The target is an acetyltransferase (GNAT) family protein from Umboniibacter.

Target sequence: MSEAVTVYYLAIESADFVAVSSQPEGCEIKQSTQSVGALNAFFYRWVGADWGWTDKLELTSEQWQTHAEGCELWIIYDRGTPAGYFELATEKGVTDLQYFGLAPHAVGRGLGKFALEFAIAQGLLRSPKLTVNTCTWDHPAALPNYLARGFKPLYQEVEQRE

Starting nanobody, numbered sequentially like the target: QVQLVETGGGLVQTGGSLRLSCKASGRTSSLRAMGWFRQAPGKERDFVAKISVRFGDTTYADSVKGRFTISRDNASNMVYLLMNNLKPEDTAVYYCAASVVSNFDSTDAEDFLYWGQGTQVTVSS

A model of the two together, with the target as the first chain:
């Protein structure tokens, strides 16, 4: 039996961006400067496991490498341990925050708000407009957190998922 | 998982036009690009055109630039290929394809994860 899943498409511009979080002690966020598809694949599987991220599970190593070459991978650390990640992909004047999430061990530890604000700031350095989508299968705080930082709805759609 | 179904193929005379349609269903929010490839008998599958799902940027093979137009309706799961000024060398099976990878420069068939079953386009003299 399929389930109806609502997908919200959002965008933000610099004038609307709200950043209020202090950097948590021990939180560092660093870009992985070499394109290593296996690293993207690891974070995708690890972070996305509880949220139904399945669209890339069947990619080959070569396809993951192609993916990595088209985006930036940023790793969120908590006191030296990877705690989550995000990816930024820029296409002709628009940047998409295509994955953002914390690893299971790091959820609820106060990292997410700062990390999101950091990701938005990085995206807006690349282009005037940053987009993101989120759906009803994601963490229930995701949509409110995006809206609170100044994202505005563009449109939504419903898709049927198994 | 995404399913793609093509329609709109057929027989047309040289100089004529056709519009191909492709309906996507399933997890369409996962898509980064949709496009068309074609395969003539005895030849490898060749890139024709693609459109970025996020921004709508388009890419065309040199052999079809100026004659073919790819478009997508943001509110629907439909992609279209309008083919004008058709030539006998455009005769092929046309496949709708979709990619989830973020490299917007890639036109390699292996970077497209999902494929339709194909629709025949035949251009007669």
């Amino acid at each position: 039996m399929s389930e109806a899943v609502t997908v919200y498409y959002l965008a933000i511009e610099s004038a609307d961006f709200v950043a209020v979080s202090s950097q948590p002690e021990g939180c560092e966020i660093k870009q992985s400067t070499q394109s290593v598809g296996a690293l993207n694949a690891f974070f995708y599987r690890w972070v996305g496991a509880d949220w139904g991220w399945t669209d890339k599970l069947e990619l080959t190593s070569e396809q993951w490498q192609t993916h990595a070459e088209g985006c930036e991978l940023w790793i969120i650390y908590d006191r030296g341990t990877p705690a989550g990640y995000f990816e930024l992909a820029t296409e002709k004047g628009v940047t998409d925050l295509q994955y953002f999430g914390l690893a299971p061990h790091a959820v609820g530890r106060g990292l997410g708000k700062f990390a999101l604000e950091f990701a938005i700031a990085q995206g807006l350095l690349r282009s005037p407009k940053l987009t993101v989508n989120t759906c009803t299968w994601d963490h229930p705080a995701a949509l409110p957190n995006y809206l609170a930082r100044g994202f505005k709805p563009l449109y939504q759609e419903v898709e049927q998922r198994e | 998982q995404v399913q793609l179904v093509e329609t709109g193929g057929g027989l047309v005379q040289t100089g004529g036009s056709l519009r191909l349609s492709c309906k996507a269903s399933g997890r369409t929010s996962s898509l980064r690009a949709m496009g068309w490839f074609r395969q003539a008998p005895g030849k490898e599958r060749d890139f024709v055109a693609k459109i970025s799902v996020r921004f709508g940027d388009t890419t065309y093979a040199d052999s079809v630039k100026g004659r073919f137009t790819i478009s997508r309706d943001n509110a629907s799961n439909m992609v279209y290929l309008l083919m004008n000024n058709l030539k006998p060398e455009d005769t092929a099976v046309y496949y709708c394809a979709a990619s989830v990878v973020s490299n917007f420069d890639s036109t390699d068939a292996e970077d497209f994860l999902y494929w339709g079953q194909g629709t025949q386009v035949t251009v007669s003299s």

Every structure and outcome here is a computer prediction, and none is a laboratory measurement.

The first design makes two replacements in the binder's CDR3, V101I and S102V. V101 rests against the target's L59, T66 and H67, while S102 hydrogen-bonds to H67 and Q98. With the starting nanobody as the reference, the pair lowers predicted affinity. I101 adds contact with Q63, but V102 touches only G70. Losing the serine's hydrogen bonds is a plausible cause, though the two effects can't be separated.

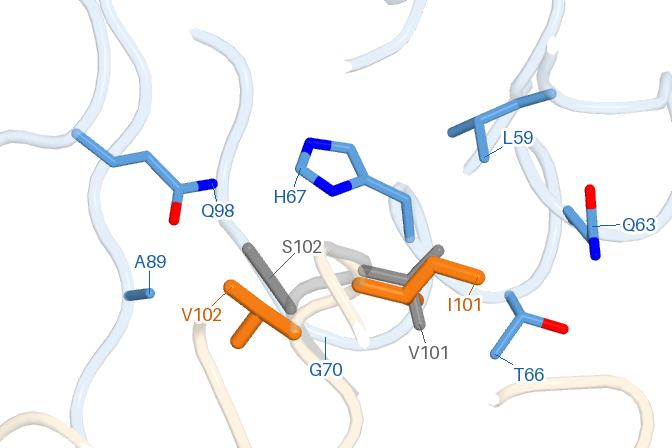
V101I and S102V near target H67 and Q98, with old side chains gray, new ones orange and target residues blue. These views use one predicted model apiece and draw its polar contacts as dashes; a bond that most other predictions lack is treated as absent in the text.

Next is S29R, in CDR1. The serine sits against target V7 and hydrogen-bonds to E159 through both backbone and side chain. Honestly, this mutant looks like a big step backward in predicted binding. The arginine reaches N133, T134 and C135 and forms a salt bridge with D138, but it gives up the side-chain bond to E159 and brings positive charge near the target's R161. A small polar residue seems to fit better, despite touching less.

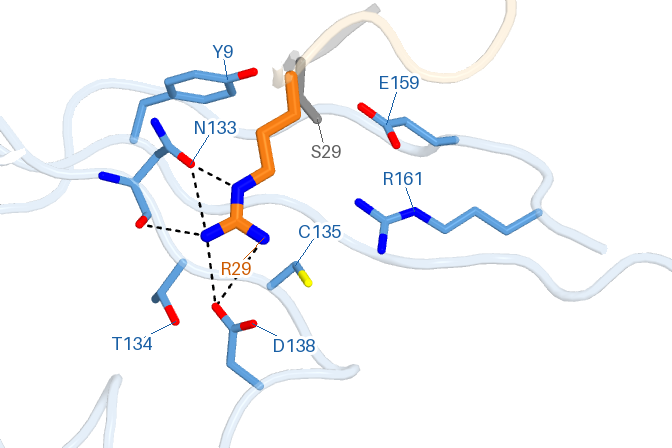
S29R among target N133, D138, E159 and R161.

R27S shortens a CDR1 arginine that hydrogen-bonds to target T54 and the backbone of G52, and lies against the like-charged R161. In the modelled complex, this is an affinity-reducing change. Serine only grazes E159, Q160 and R161, and is probably too short to bond across to the target's T54 loop.

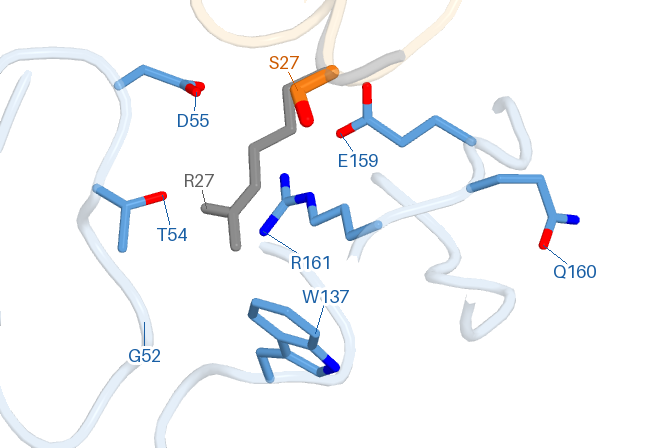
R27S with target G52, T54 and R161.

The next design combines R27E, D57S, S102T and S106F. Alongside the hydrogen-bonding R27 and S102, it changes D57 in CDR2, which touches target K92, and S106 in CDR3, which brushes T66. Binding-wise, the variant is predicted to be severely impaired. It has no reliable placement on the target, so there are no new contacts to read and no single replacement to blame.

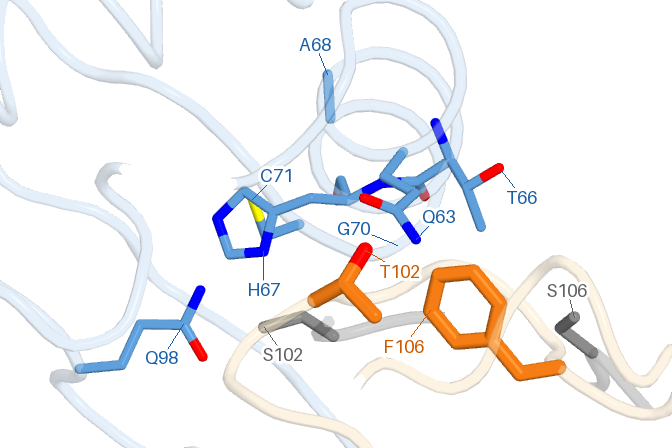
S102T and S106F near target T66, H67 and Q98, with the variant laid onto the earlier design's pose.

S30Y, D57Y, S102D and L113I also come as a set. The original residues touch target D55, K92, H67 with Q98, and E58, respectively. The prediction is that they greatly impair binding. Again the complex is too uncertain to interpret. Two bulky tyrosines and a new charge at 102 are each possible causes.

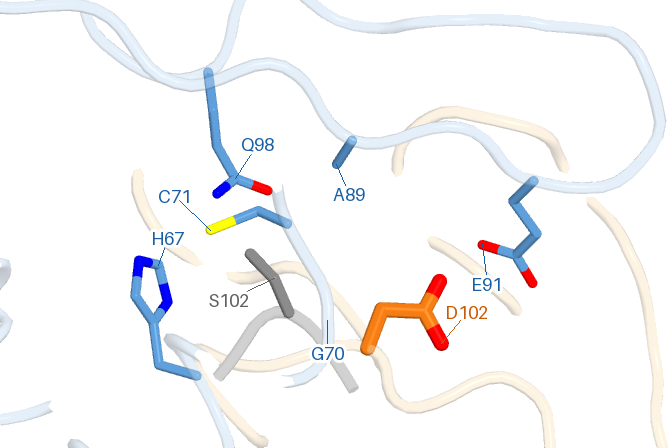
S102D with target H67, E91 and Q98.

R54L replaces a CDR2 arginine that forms a salt bridge with target D96. This binder is predicted to bind more strongly than the reference, and takes its place. Leucine still lies against D96, while the binder's R32 picks up the salt bridge and S30 gains a hydrogen bond to target D55. Perhaps the arginine at 54 was dispensable because another could pair with D96, leaving room for a compact nonpolar side chain against the target's strand.

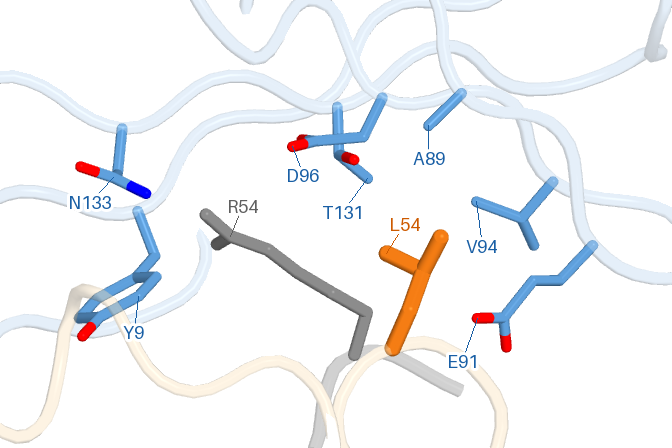
R54L beside target E91, V94 and D96.

On that background come F55T in CDR2 and D111N in CDR3. F55 leans on target K92 and V94, and D111 on T66. Against the reference, the pair raises predicted affinity, and both replacements are carried forward. T55 hydrogen-bonds to target E91, something phenylalanine's ring cannot do. N111 keeps the T66 contact, and the binder's N103 gains a bond to the T66 backbone. The new hydrogen bonds may explain the gain, but neither replacement is tested alone.

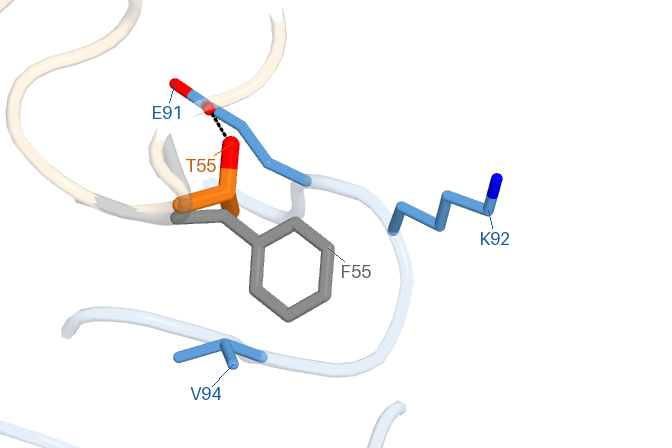
F55T with target E91, K92 and V94.

D57S and D108N remove two negative charges from the binder. D57 now only skims target K92, and D108, in CDR3, has no lasting contact. Honestly, the predicted result looks like a wash, so the reference stays. S57 rests on K92 and N108 remains clear of the target, suggesting that neither charge contributes much.

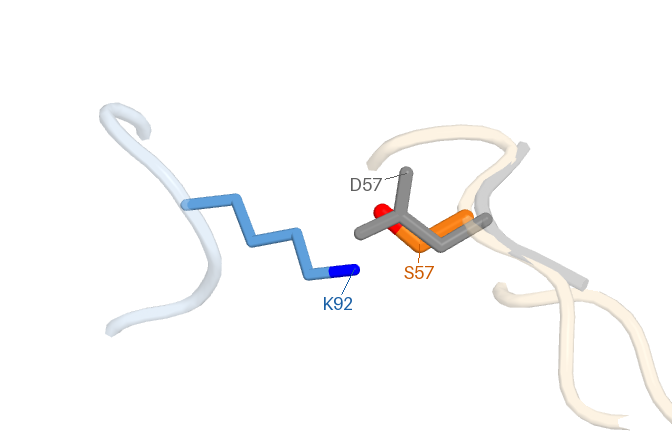
D57S next to target K92.

R27D and S30E add acids to CDR1. In the reference, R27 bonds to target G52 and T54 and forms a salt bridge with D55, to which S30 hydrogen-bonds. For the modelled complex, the combination is affinity-reducing. D27 pairs with target R161 and E30 with K56, but both acids sit near D55, and D27 is also near E159. The bonds to G52 and T54 disappear, as does the one from S29's side chain to E159. These costs apparently outweigh the new salt bridges.

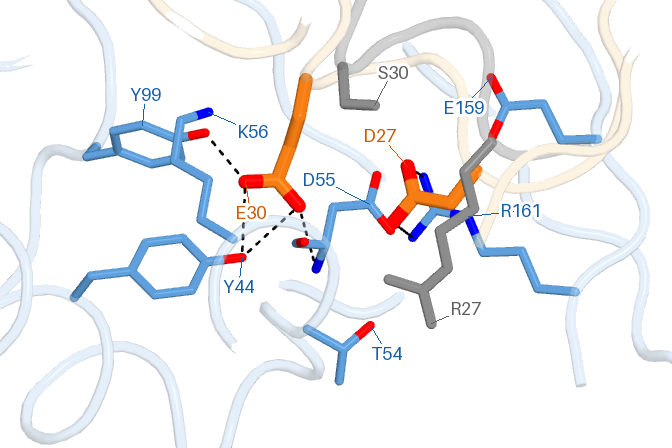
R27D and S30E among target D55, K56, E159 and R161.

R27A, R32H, S52D and S102P span all three CDRs. Besides the bonds made by R27 and S102, this affects R32's links to target D96 and Q98 and S52's hydrogen bond to E91. Predicted binding is badly impaired, and no dependable bound arrangement emerges. Disturbing so many polar contacts at once, while putting an acid beside E91, may simply be too much.

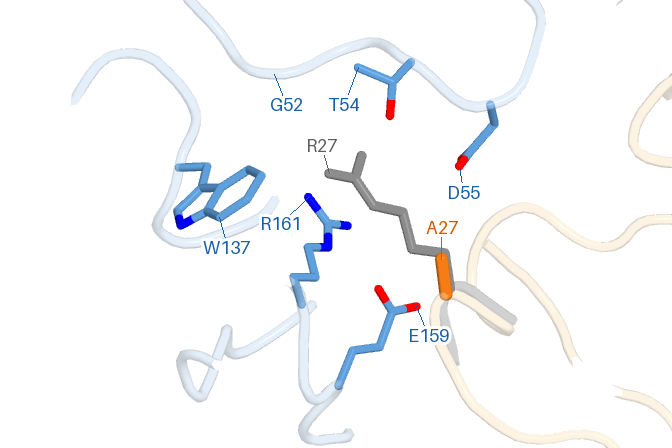
R27A near target G52, T54 and D55, with the variant laid onto the earlier design's pose.

G26S and R27Y change adjacent CDR1 residues, a glycine that hardly reaches target E159 and the arginine bonded to G52 and T54. Judging by the model, they impair binding. S26 gains a hydrogen bond to the backbone of target Q160, and Y27 lies on R161 and bonds to E159 through its backbone. The link to the T54 loop is gone, however, which may be the greater loss.

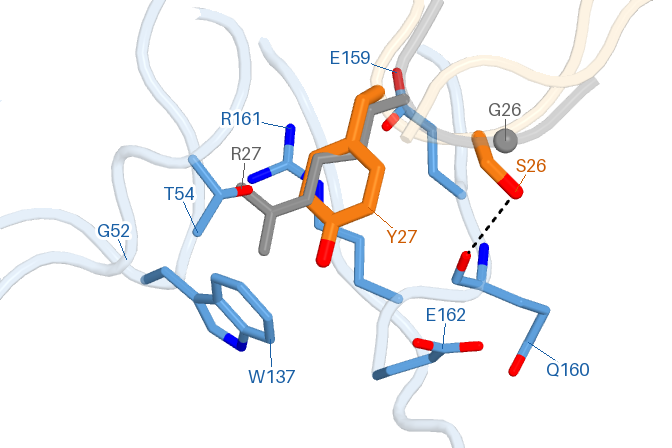
G26S and R27Y with target T54, E159, Q160 and R161.

The next design brings together M34I in CDR1 with V101L, D105S and D108N in CDR3. Only V101 steadily touches the target, at L59, T66 and H67. This binder is expected to bind more strongly than the reference, and replaces it. L101 extends to Q63, the binder's S102 now touches C71, and the other three new residues stay off the interface. Better filling of the helix surface is one possibility, but I101 also reached Q63 in a design that fared worse, and indirect effects of the other replacements could matter.

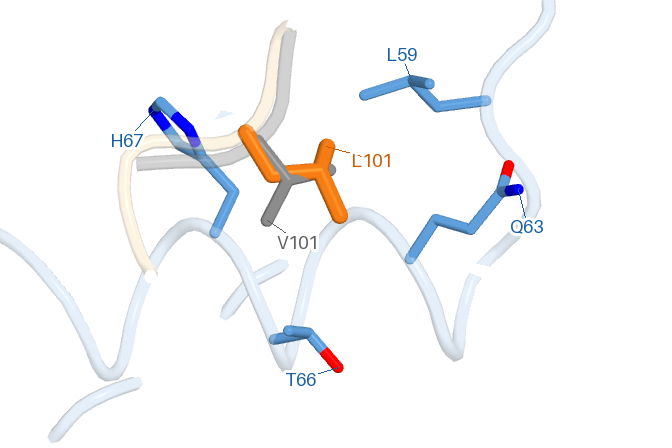
V101L against target L59, Q63, T66 and H67.

S29T, L54P, L101M and S102Y all alter contact residues. S29 bonds to target E159, L54 covers E91, V94 and D96, L101 spans L59 to H67, and S102 bonds to H67 and Q98. Relative to the reference, predicted affinity drops sharply. T29 loses the E159 bonds, P54 scarcely reaches E91, and M101 keeps only Q63 and T66. Y102 touches more of the target and bonds to E87, but loses the serine's hydrogen bonds. The damage could be spread across all four sites.

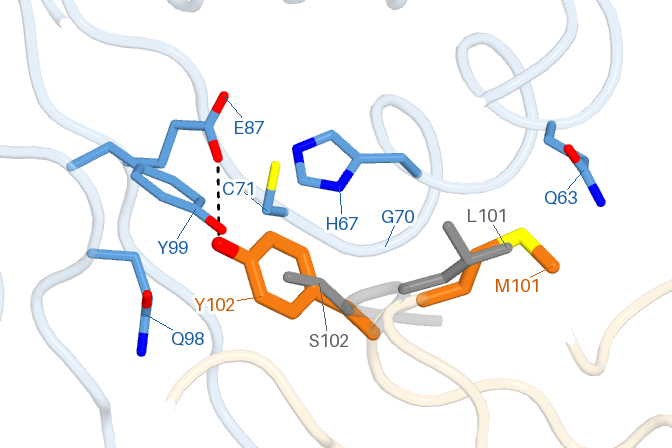
S102Y and L101M near target Q63, H67, E87 and Q98.

R27E now appears alone, reversing the charge of the residue that bonds to target G52 and T54 and lies on R161. The mutant looks like a wash in predicted binding, and the reference keeps its arginine. Glutamate retains the T54 hydrogen bond and the R161 contact, trading a like-charged neighbor in R161 for one in D55. This suggests that reaching T54 matters more than the sign of the charge.

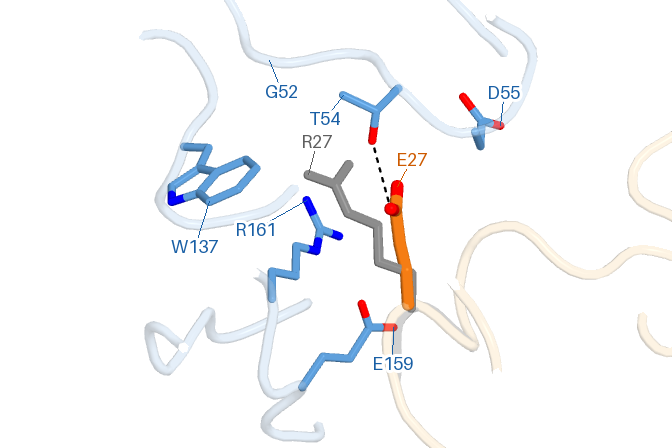
R27E among target T54, D55 and R161.

D57N and S106D change binder residues that lightly touch target K92 and T66, respectively. In the modelled complex the pair is affinity-neutral, and it is not kept. N57 remains marginal, D106 settles against T66, and the binder's S102 loses its side-chain bond to H67. Both replaced positions seem fairly tolerant, although small effects could be cancelling.

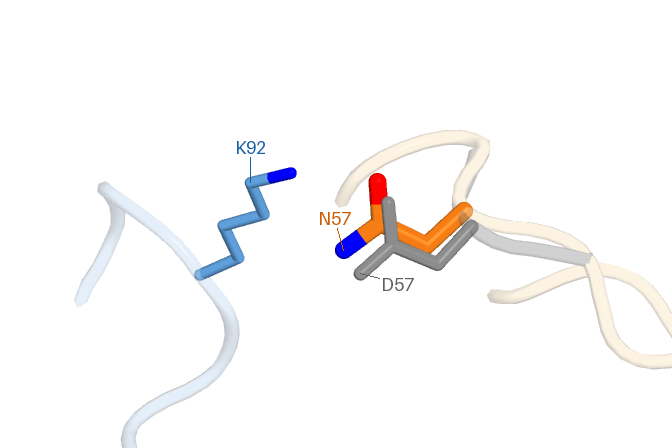
D57N beside target K92.

S29Y puts an aromatic ring in place of the serine that touches target V7 and bonds to E159. Binding-wise, the variant is predicted to be impaired. Tyrosine lies against V7, Y9 and R161 but makes neither hydrogen bond to E159. As with arginine here, extra contact does not appear to repay the loss of the serine's close polar fit.

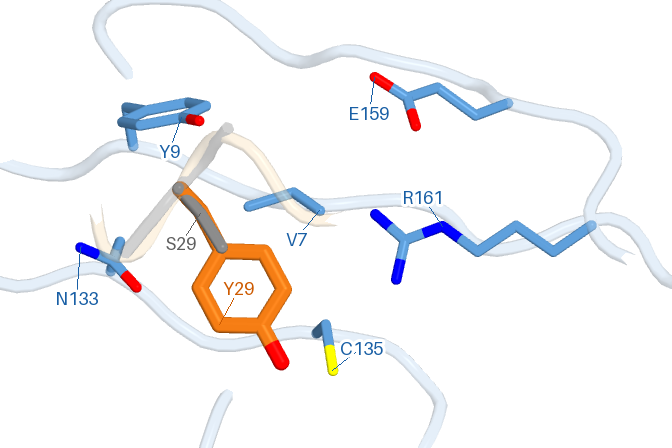
S29Y with target V7, Y9, E159 and R161.

R27M and L101N replace the binder's link to target G52 and T54 and its nonpolar contact with L59, Q63, T66 and H67. Together they probably weaken binding, according to the prediction. M27 touches D55 and R161 without bonding to T54. N101 bonds to the H67 backbone but lets go of L59 and Q63, and the binder's N103 loses its bond to T66. Any of these losses could contribute.

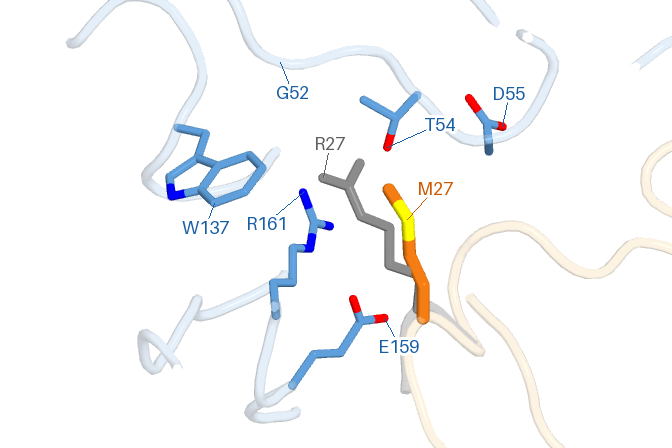
R27M near target T54, D55 and R161.

The best design overall carries M34I, R54L, F55T, V101L, D105S, D108N and D111N. It has a confidently modelled interface and is predicted to bind far better than the starting nanobody.

Final sequence: QVQLVETGGGLVQTGGSLRLSCKASGRTSSLRAIGWFRQAPGKERDFVAKISVLTGDTTYADSVKGRFTISRDNASNMVYLLMNNLKPEDTAVYYCAASVLSNFSSTNAENFLYWGQGTQVTVSS

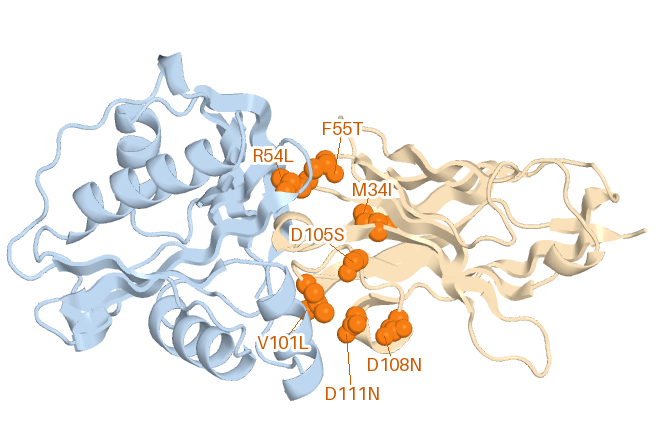
The final complex, with the target pale blue, the binder pale orange and side chains that differ from the start as orange spheres.

In CDR1, the predictions favor serine at 29, bonded to target E159, and a long polar side chain at 27, arginine or glutamate, that can reach T54. The binder's R32 supplies a hydrogen bond to Q98. In CDR2 they favor leucine at 54 over the target's E91, V94 and D96, with small hydroxyl-bearing residues at 52 and 55 bonding to E91. Of the replacements kept, only R54L is supported by a test on its own.

In CDR3 they favor a nonpolar residue such as leucine at 101 against target L59, Q63, T66 and H67, serine at 102 bonded to H67 and Q98, and asparagine at 103 bonded to the T66 backbone. Every design that replaces S102 fares worse, though always alongside other replacements. Binder positions 57, 106 and 108 appear more forgiving.

The predictions argue against bulky residues at 29, side chains at 27 that give up T54, and a pair of acids crowding target D55. On this surface, extra contacts and new salt bridges seldom seem to make up for losing well-placed hydrogen bonds.